# Designing a minibinder against a microsporidian trafficking protein particle complex subunit

A tryptophan stands near the start of a helix on this target, a trafficking protein particle complex subunit from Microsporidia. From it, a largely hydrophobic surface runs along the helix and onto the neighbouring strands.

Target sequence: MEQDLLVITNLKNELIYQYCAADKEDKKTQLLLLAYASLDIFKEVRAEQTQYFYYSIDKFMYHNVSLLLMPSGYKIVFVHEWKDRDWVFGLLKTIHSIFLKVSSFL

Starting minibinder, 84 residues: DKDGEGSLSKEEEEERESFRKIVINILPSLLEKVREKLKAAKDDGDAKEKIAKLFEILKEFYEEFGDDDDDSAELIEDIEELLQ

In silico complex, binder last:
């Protein structure tokens, strides 16, 4: 969907992977800014909680930001308008599974 | 909870298709990293063996999710050639 952006960050919140379905640069920038804002929110939430999956760590208008914290400290951040929470979790788990298998050789 | 639905909504179909597109899209990025690491390893047989194990894992994901992704197929061929 044209509102989808998924990024993976390292411990320093540097992007190591980016997927964006949007074609327009203004929209890509908007979605990326939402992802970066969610990392700031996550930093504050992390101080209080040990939760690793957030379906809605932030919401702005119709955009929802989901976040999965990997044990390595890497984060998967997904900006979307999906209605099905289970599909969002399934996506982030699938991406995490791929990275978990890859990281065992790094 | 979808027992009564005769067909998927447009939104449900779009989410399922987007799920697949996102998963497929991660494979070329990872395969490119494998190719780069393999070129950097050159004649280091121990490093090449570790990279080959990672590559086999990525090929399993390609078989499961990759479908007919031409970018991944080309990268897989390149990596197989470098491993010979």
């Amino acid at each position: 969907m044209e509102q989808d952006l998924l990024v993976i960050t390292n411990l320093k919140n540097e992007l190591i992977y980016q997927y964006c379905a949007a074609d327009k640069e203004d929209k890509k920038t908007q979605l990326l800014l939402l992802a970066y804002a969610s990392l700031d929110i996550f930093k504050e939430v992390r101080a209080e909680q040990t939760q690793y999956f957030y379906y809605s760590i932030d919401k702005f208008m119709y955009h929802n930001v989901s976040l999965l914290l990997m044990p390595s400290g890497y984060k998967i951040v997904f900006v979307h308008e999906w209605k099905d929470r289970d599909w969002v979790f399934g996506l982030l788990k699938t991406i995490h599974s791929i990275f978990l298998k890859v990281s065992s050789f790094l | 909870d979808k027992d009564g639905e005769g067909s998927l909504s447009k939104e449900e179909e779009e989410e399922r298709e987007s799920f697949r597109k996102i998963v497929i899209n991660i494979l070329p990025s990872l395969l490119e990293k494998v190719r780069e690491k393999l070129k950097a390893a050159k004649d280091d047989g121990d490093a090449k063996e570790k990279i080959a194990k990672l590559f086999e894992i990525l090929k399993e994901f390609y078989e499961e999710f990759g479908d007919d992704d031409d970018d991944s197929a080309e990268l897989i061929e390149d990596i197989e050639e470098l491993l010979q």

The binder lays its first helix across the target's W87, L91 and Y17, and its second against I98, K101, V102 and F105. Each design makes replacements in the baseline, the best binder so far. All structures and outcomes here are computed, and none has been confirmed by experiment.

## Design 1: F19L and L54E

The binder's F19, on the first helix, lies against the target's W82, W87, G90 and L91, while L54, on the second, touches V102 and F105. The predicted consequence of replacing both is greatly weakened binding. No reliable pose emerges. Losing a ring and putting a charge against hydrophobic residues could each hurt, but this design cannot separate them.

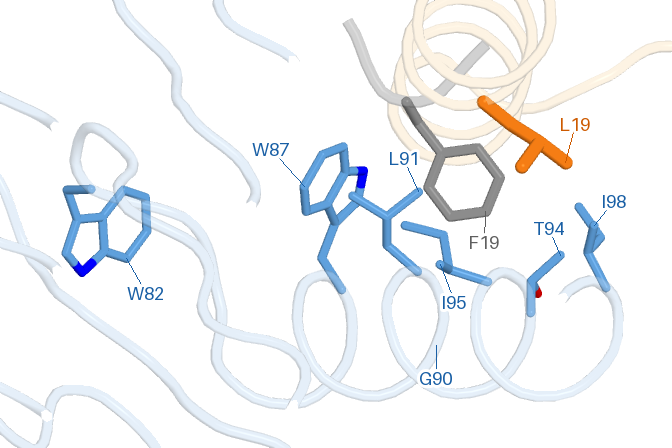
F19L near the target's W82, W87, G90 and L91, with the old side chain gray, the new one orange and target residues blue. Throughout, dashed lines are the polar contacts of just the one model drawn; the text counts only contacts that most of the models share.

## Design 2: F61L

F61, on the binder's second helix, rests on the target's I98 and K101. Against the baseline, the F61L variant's predicted binding is much worse. The complex has no dependable pose, so there are no new contacts to explain why.

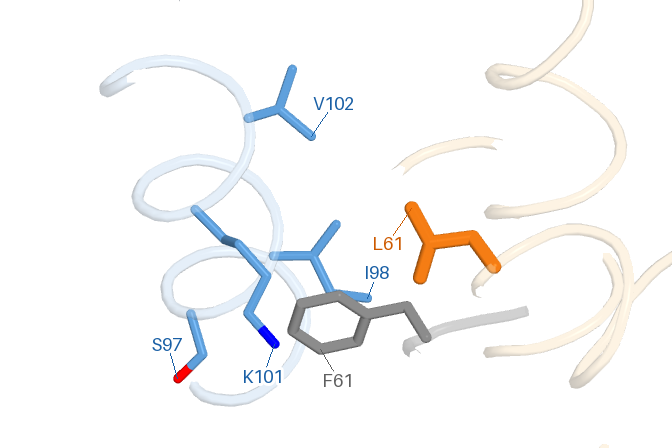
F61L beside the target's S97, I98, K101 and V102.

## Design 3: P28K

P28 sits in the binder's first helix and makes no lasting contact with the target. With P28K in place, the target is predicted to be engaged better, and this becomes the baseline. The lysine makes no lasting contact either, but the binder's L27 now reaches the target's I98 and contacts around W87 rearrange. Proline lacks the amide hydrogen a helix needs, so removing it probably lets this helix settle better.

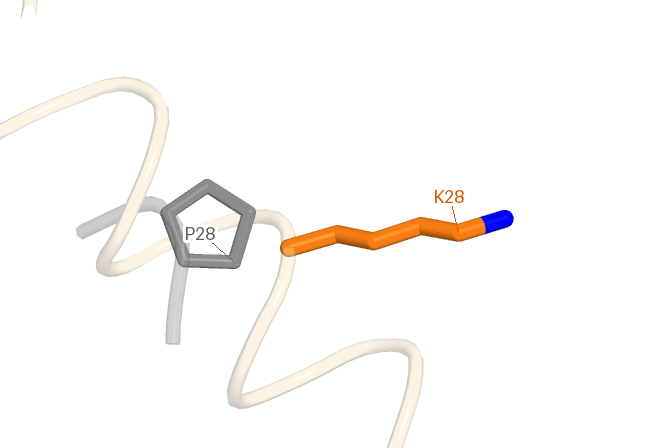
P28K, with no target residue close enough to be drawn.

## Design 4: F61Q

The binder's F61, lying on the target's I98 and K101, now becomes glutamine. The expected consequence is preserved binding, and the baseline stays. Q61 keeps the I98 contact, and the binder's L58 picks up V102. The ring seems dispensable, which leaves the leucine result puzzling.

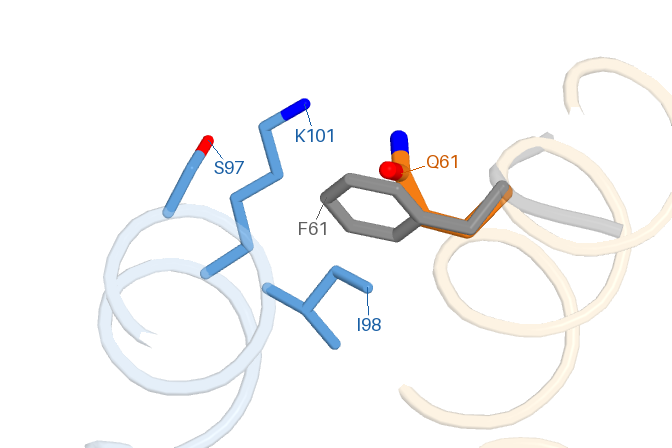
F61Q beside the target's S97, I98 and K101.

## Design 5: F19Y

In this baseline the binder's F19 touches the target's W87, G90, L91 and T94. The F19Y variant is predicted to bind worse. The tyrosine keeps much of that packing and hydrogen-bonds to T94 and the backbone of G90. Those bonds may not repay the cost of taking a hydroxyl out of water.

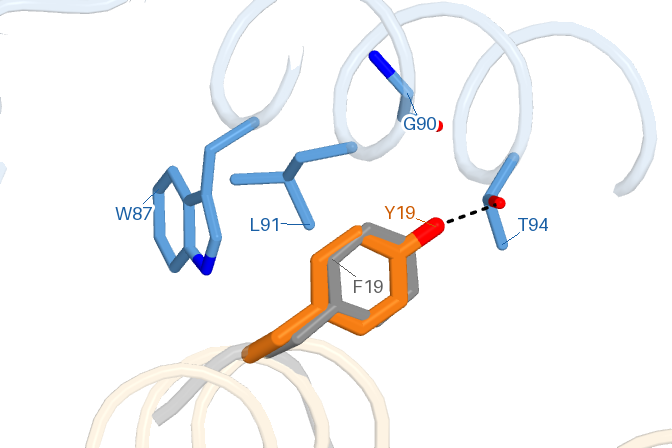
F19Y among the target's W87, G90, L91 and T94.

## Design 6: F19H

Histidine takes the place of the same binder ring, between the target's W87 and T94. With F19H, modelled engagement is poorer than the baseline's. H19 touches W87 and L91 but loses G90 and T94, so in this pose the smaller, more polar ring probably covers the patch less well.

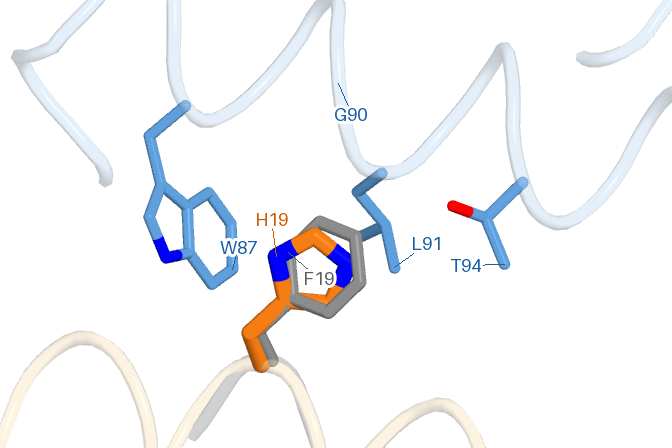
F19H among the target's W87, G90, L91 and T94.

## Design 7: I57V

I57, on the binder's second helix, touches the target's K101 and F105. The replacement is predicted to preserve binding and is not kept. Valine holds K101 and lets go of F105, while the binder's I22 and L30 gain packing elsewhere. The missing methyl group appears to matter little.

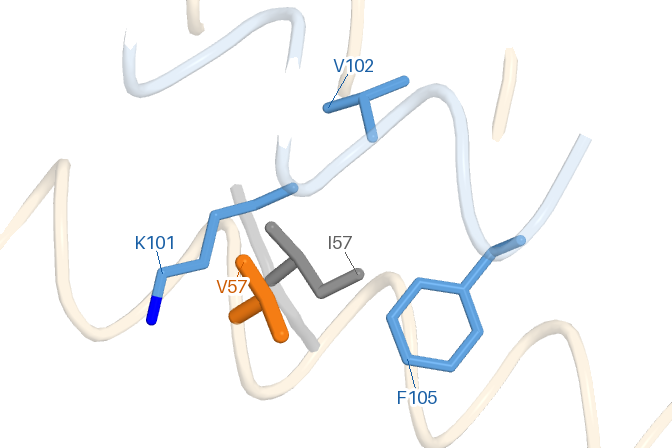
I57V beside the target's K101, V102 and F105.

## Design 8: E14R

E14, early in the binder's first helix, has no persistent partner on the target. The E14R variant's computed binding is better, making it the baseline. The arginine lies against the target's W82, and the binder's S18 and I22 gain packing. Arginine suits an indole face, and the charge reversal may also help near the target's acidic E2.

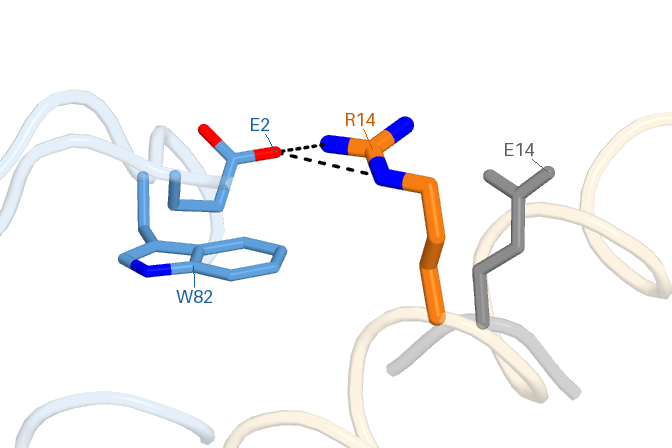
E14R near the target's E2 and W82.

## Design 9: I22Y

The binder's I22 sits against the target's Y19, F78 and L91, where strands meet helix. With I22Y, the target is predicted to be engaged about as well, so isoleucine stays. The tyrosine keeps those partners and reaches the target's D4, but the binder's E15 and S18 lose packing on W87. Gains and losses may simply cancel.

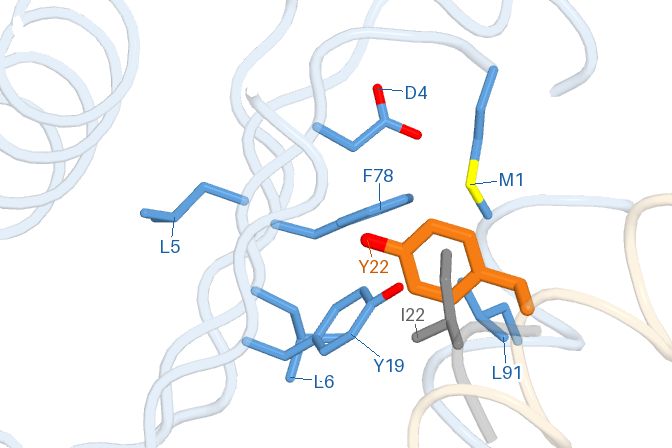
I22Y among the target's D4, L6, Y19, F78 and L91.

## Design 10: I57V

Valine is tried again at the binder's I57, which in this baseline touches only the target's F105. Binding is again expected to be preserved, and the baseline stands. V57 touches both K101 and F105, suggesting that either branched side chain serves here.

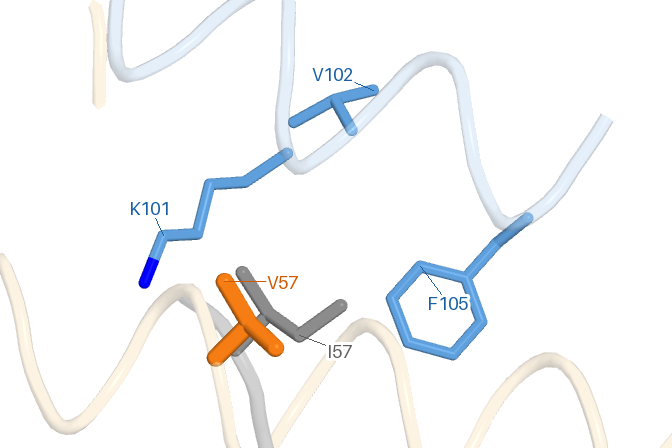
I57V next to the target's K101, V102 and F105.

## Design 11: F19V and K53F

The binder's F19 covers the target's W87, G90, L91 and T94, and K53, on the second helix, leans on F105. This variant's predicted binding is worse than the baseline's. V19 touches W82, W87 and L91 but misses G90 and T94. F53 stays on F105, though the binder's L54 loses it. The short valine is a plausible cause, but neither replacement is isolated.

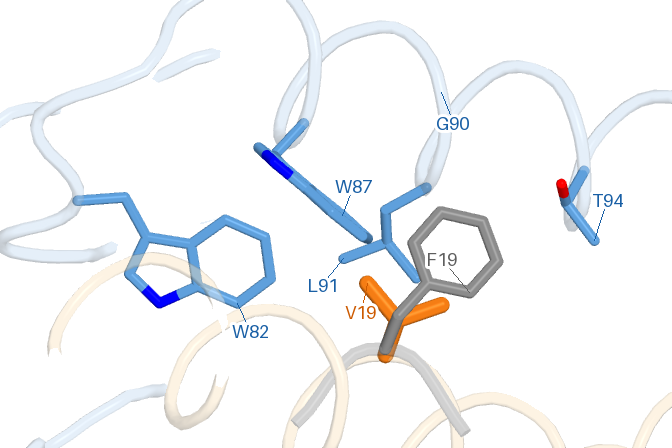
F19V among the target's W82, W87, G90, L91 and T94.

## Design 12: F19L

Leucine alone now replaces the binder's F19 on that same patch. With F19L, predicted engagement is far worse. L19 retains the target's W87 and L91 but loses G90 and T94. A flat ring probably lies over the glycine as a branched chain cannot, though the contacts do not explain why leucine fares worse than the valine design.

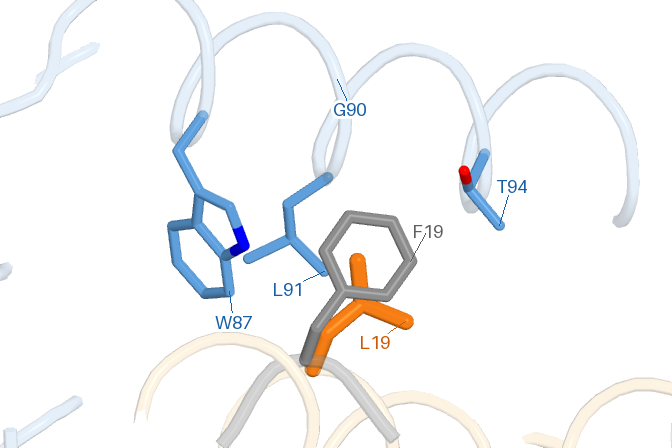
F19L among the target's W87, G90, L91 and T94.

## Design 13: S18L and V23Q

On the binder's first helix, S18 touches the target's W82 and W87, while V23 only grazes L91, T94 and I98. The computed consequence of the pair is greatly weakened binding, with no trustworthy pose. Leucine may crowd the tryptophans, or glutamine may be too polar for its surroundings, and either could be responsible.

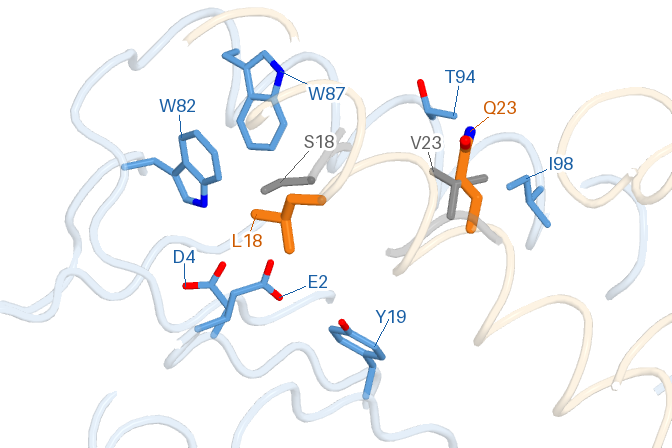
S18L and V23Q near the target's W82, W87, T94 and I98.

## Design 14: N25W

The binder's N25 hydrogen-bonds to the target's Y17 and rests on Y19, both strand residues. The N25W variant is predicted to bind equivalently and is not kept. Tryptophan stays on Y19 and gives up the hydrogen bond, while the binder's S29 forms one to Y17, perhaps compensating.

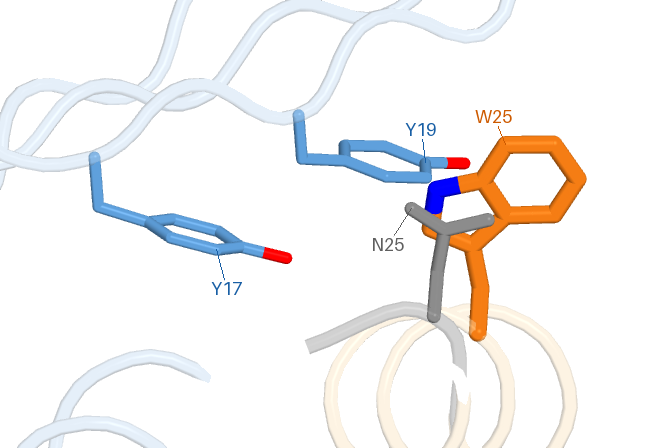
N25W beside the target's Y17 and Y19.

## Design 15: E15S

The binder's E15 touches the target's W82 and W87, hydrogen-bonds to W87 through its backbone, and lies near the like charge of D84. With E15S, modelled engagement matches the baseline's, which stays. Serine keeps the packing and backbone bond and removes the charge pairing, so that repulsion was probably minor.

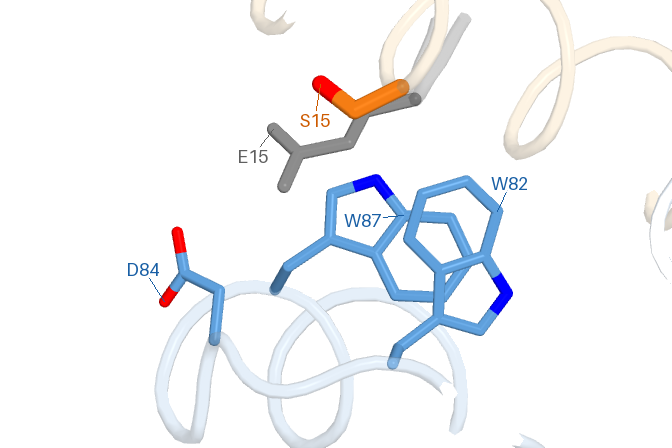
E15S near the target's W82, D84 and W87.

## Design 16: N25H and I26Y

The binder's N25 meets the target's Y17 and Y19, and its neighbour I26 touches Y17 and I95. The predicted consequence of replacing both is greatly strengthened binding, and this becomes the baseline.

H25 keeps the hydrogen bond to Y17 and lies against both target tyrosines. Y26 extends its packing to I8 and I98, and its backbone hydrogen-bonds to Y17. The larger ring plausibly fills the space between the target's strands and helix, but the gain belongs to the pair, since neither was tested alone.

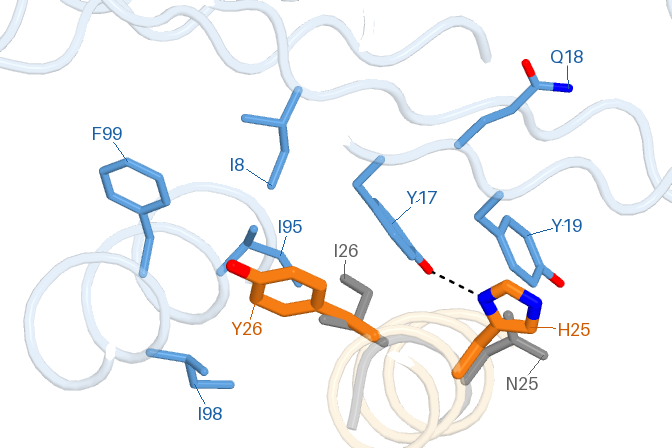
I26Y and N25H among the target's I8, Y17, Y19, I95 and I98.

## Design 17: F61D

The binder's F61 still rests on the target's I98 and K101. The F61D variant's computed binding is equivalent, so phenylalanine remains. Aspartate gives up the packing and forms a salt bridge with K101, apparently an even trade.

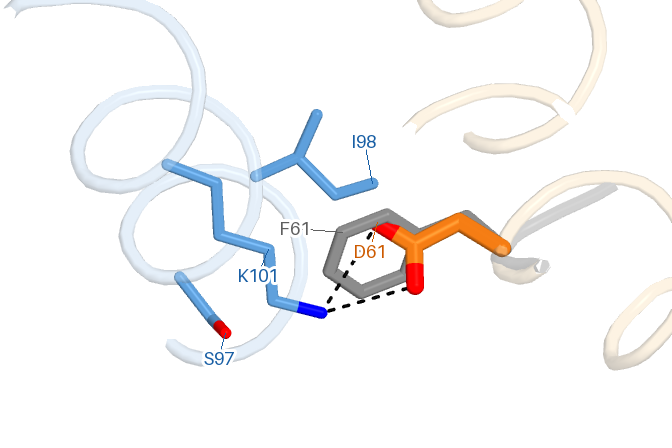
F61D beside the target's S97, I98 and K101.

## Design 18: F19H

The binder's F19 now touches the target's W82, W87, G90 and L91. With F19H, the target is predicted to be engaged about as well, and the baseline stands. H19 lies on W87, L91 and T94 and hydrogen-bonds to T94, while the binder's R14 forms a salt bridge with E2. These additions, or the changes at binder positions 25 and 26, may offset what histidine cost earlier.

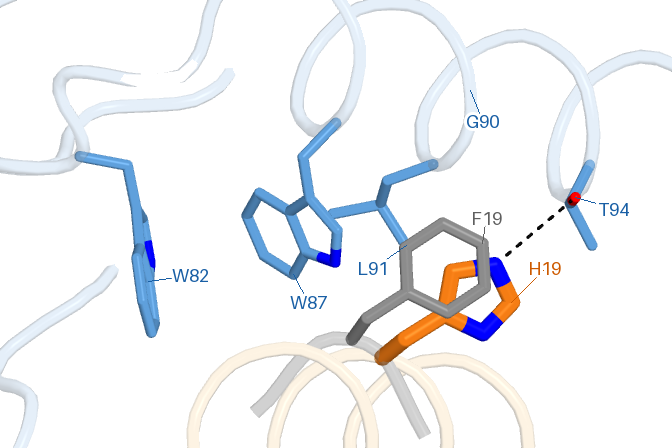
F19H among the target's W82, W87, G90, L91 and T94.

## Design 19: L58R and F61Q

On the binder's second helix, L58 just brushes the target's V102, and F61 lies on I98 and K101. The expected consequence of the pair is weakened binding, so neither is kept. R58 touches V102 and hydrogen-bonds to the backbone of I98, and Q61 keeps only K101. The binder's L30 loses V102 and L54 loses F105. Arginine may disturb that hydrophobic cluster, since F61Q alone was tolerated, although on an earlier baseline.

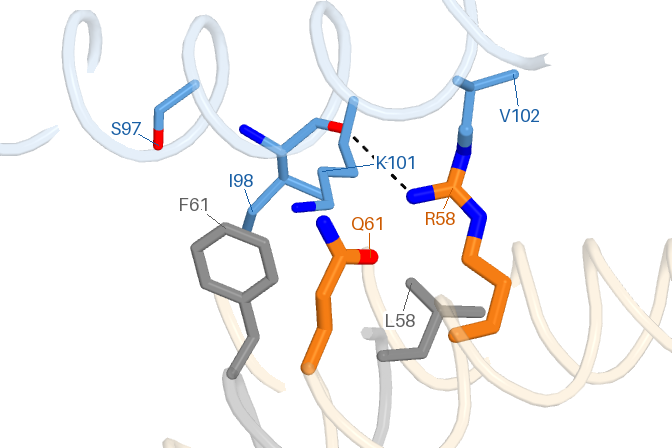
F61Q and L58R beside the target's S97, I98, K101 and V102.

## The resulting binder

The best design carries E14R, N25H, I26Y and P28K. Its modelled interface is confident, and it is predicted to bind far better than the start.

Final sequence: DKDGEGSLSKEEERERESFRKIVIHYLKSLLEKVREKLKAAKDDGDAKEKIAKLFEILKEFYEEFGDDDDDSAELIEDIEELLQ

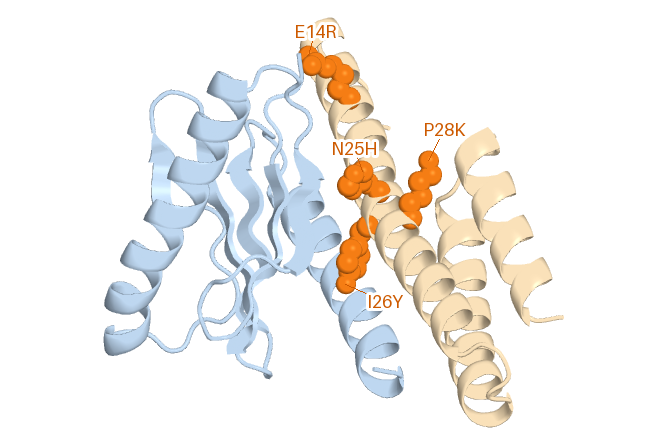
The whole final complex, with the target pale blue, the binder pale orange and side chains that differ from the start as orange spheres.

## What this target wants

The predictions favor a first helix with aromatic side chains at two sites. At binder position 19, phenylalanine is the most dependable cover for the target's W87, G90 and L91. Leucine and tyrosine do worse, and histidine keeps up on only one baseline. At positions 25 and 26, histidine and tyrosine together suit the surface formed by the target's I8, Y17, Y19, I95 and I98. Between these sites, position 22 accepts isoleucine or tyrosine against F78 and L91.

They also favor lysine over proline at position 28 and arginine over glutamate at 14, although neither holds a steady contact in the final model. Farther along, hydrophobic binder residues at 30, 54 and 57 cover the target's V102 and F105. Position 61 tolerates glutamine or aspartate near K101, but not leucine.

The combinations to avoid are F19L with L54E, F19V with K53F, S18L with V23Q, and L58R with F61Q. Throughout, the predictions tend to favor close packing on the hydrophobic surface, and an added hydrogen bond or salt bridge is no guarantee of a gain.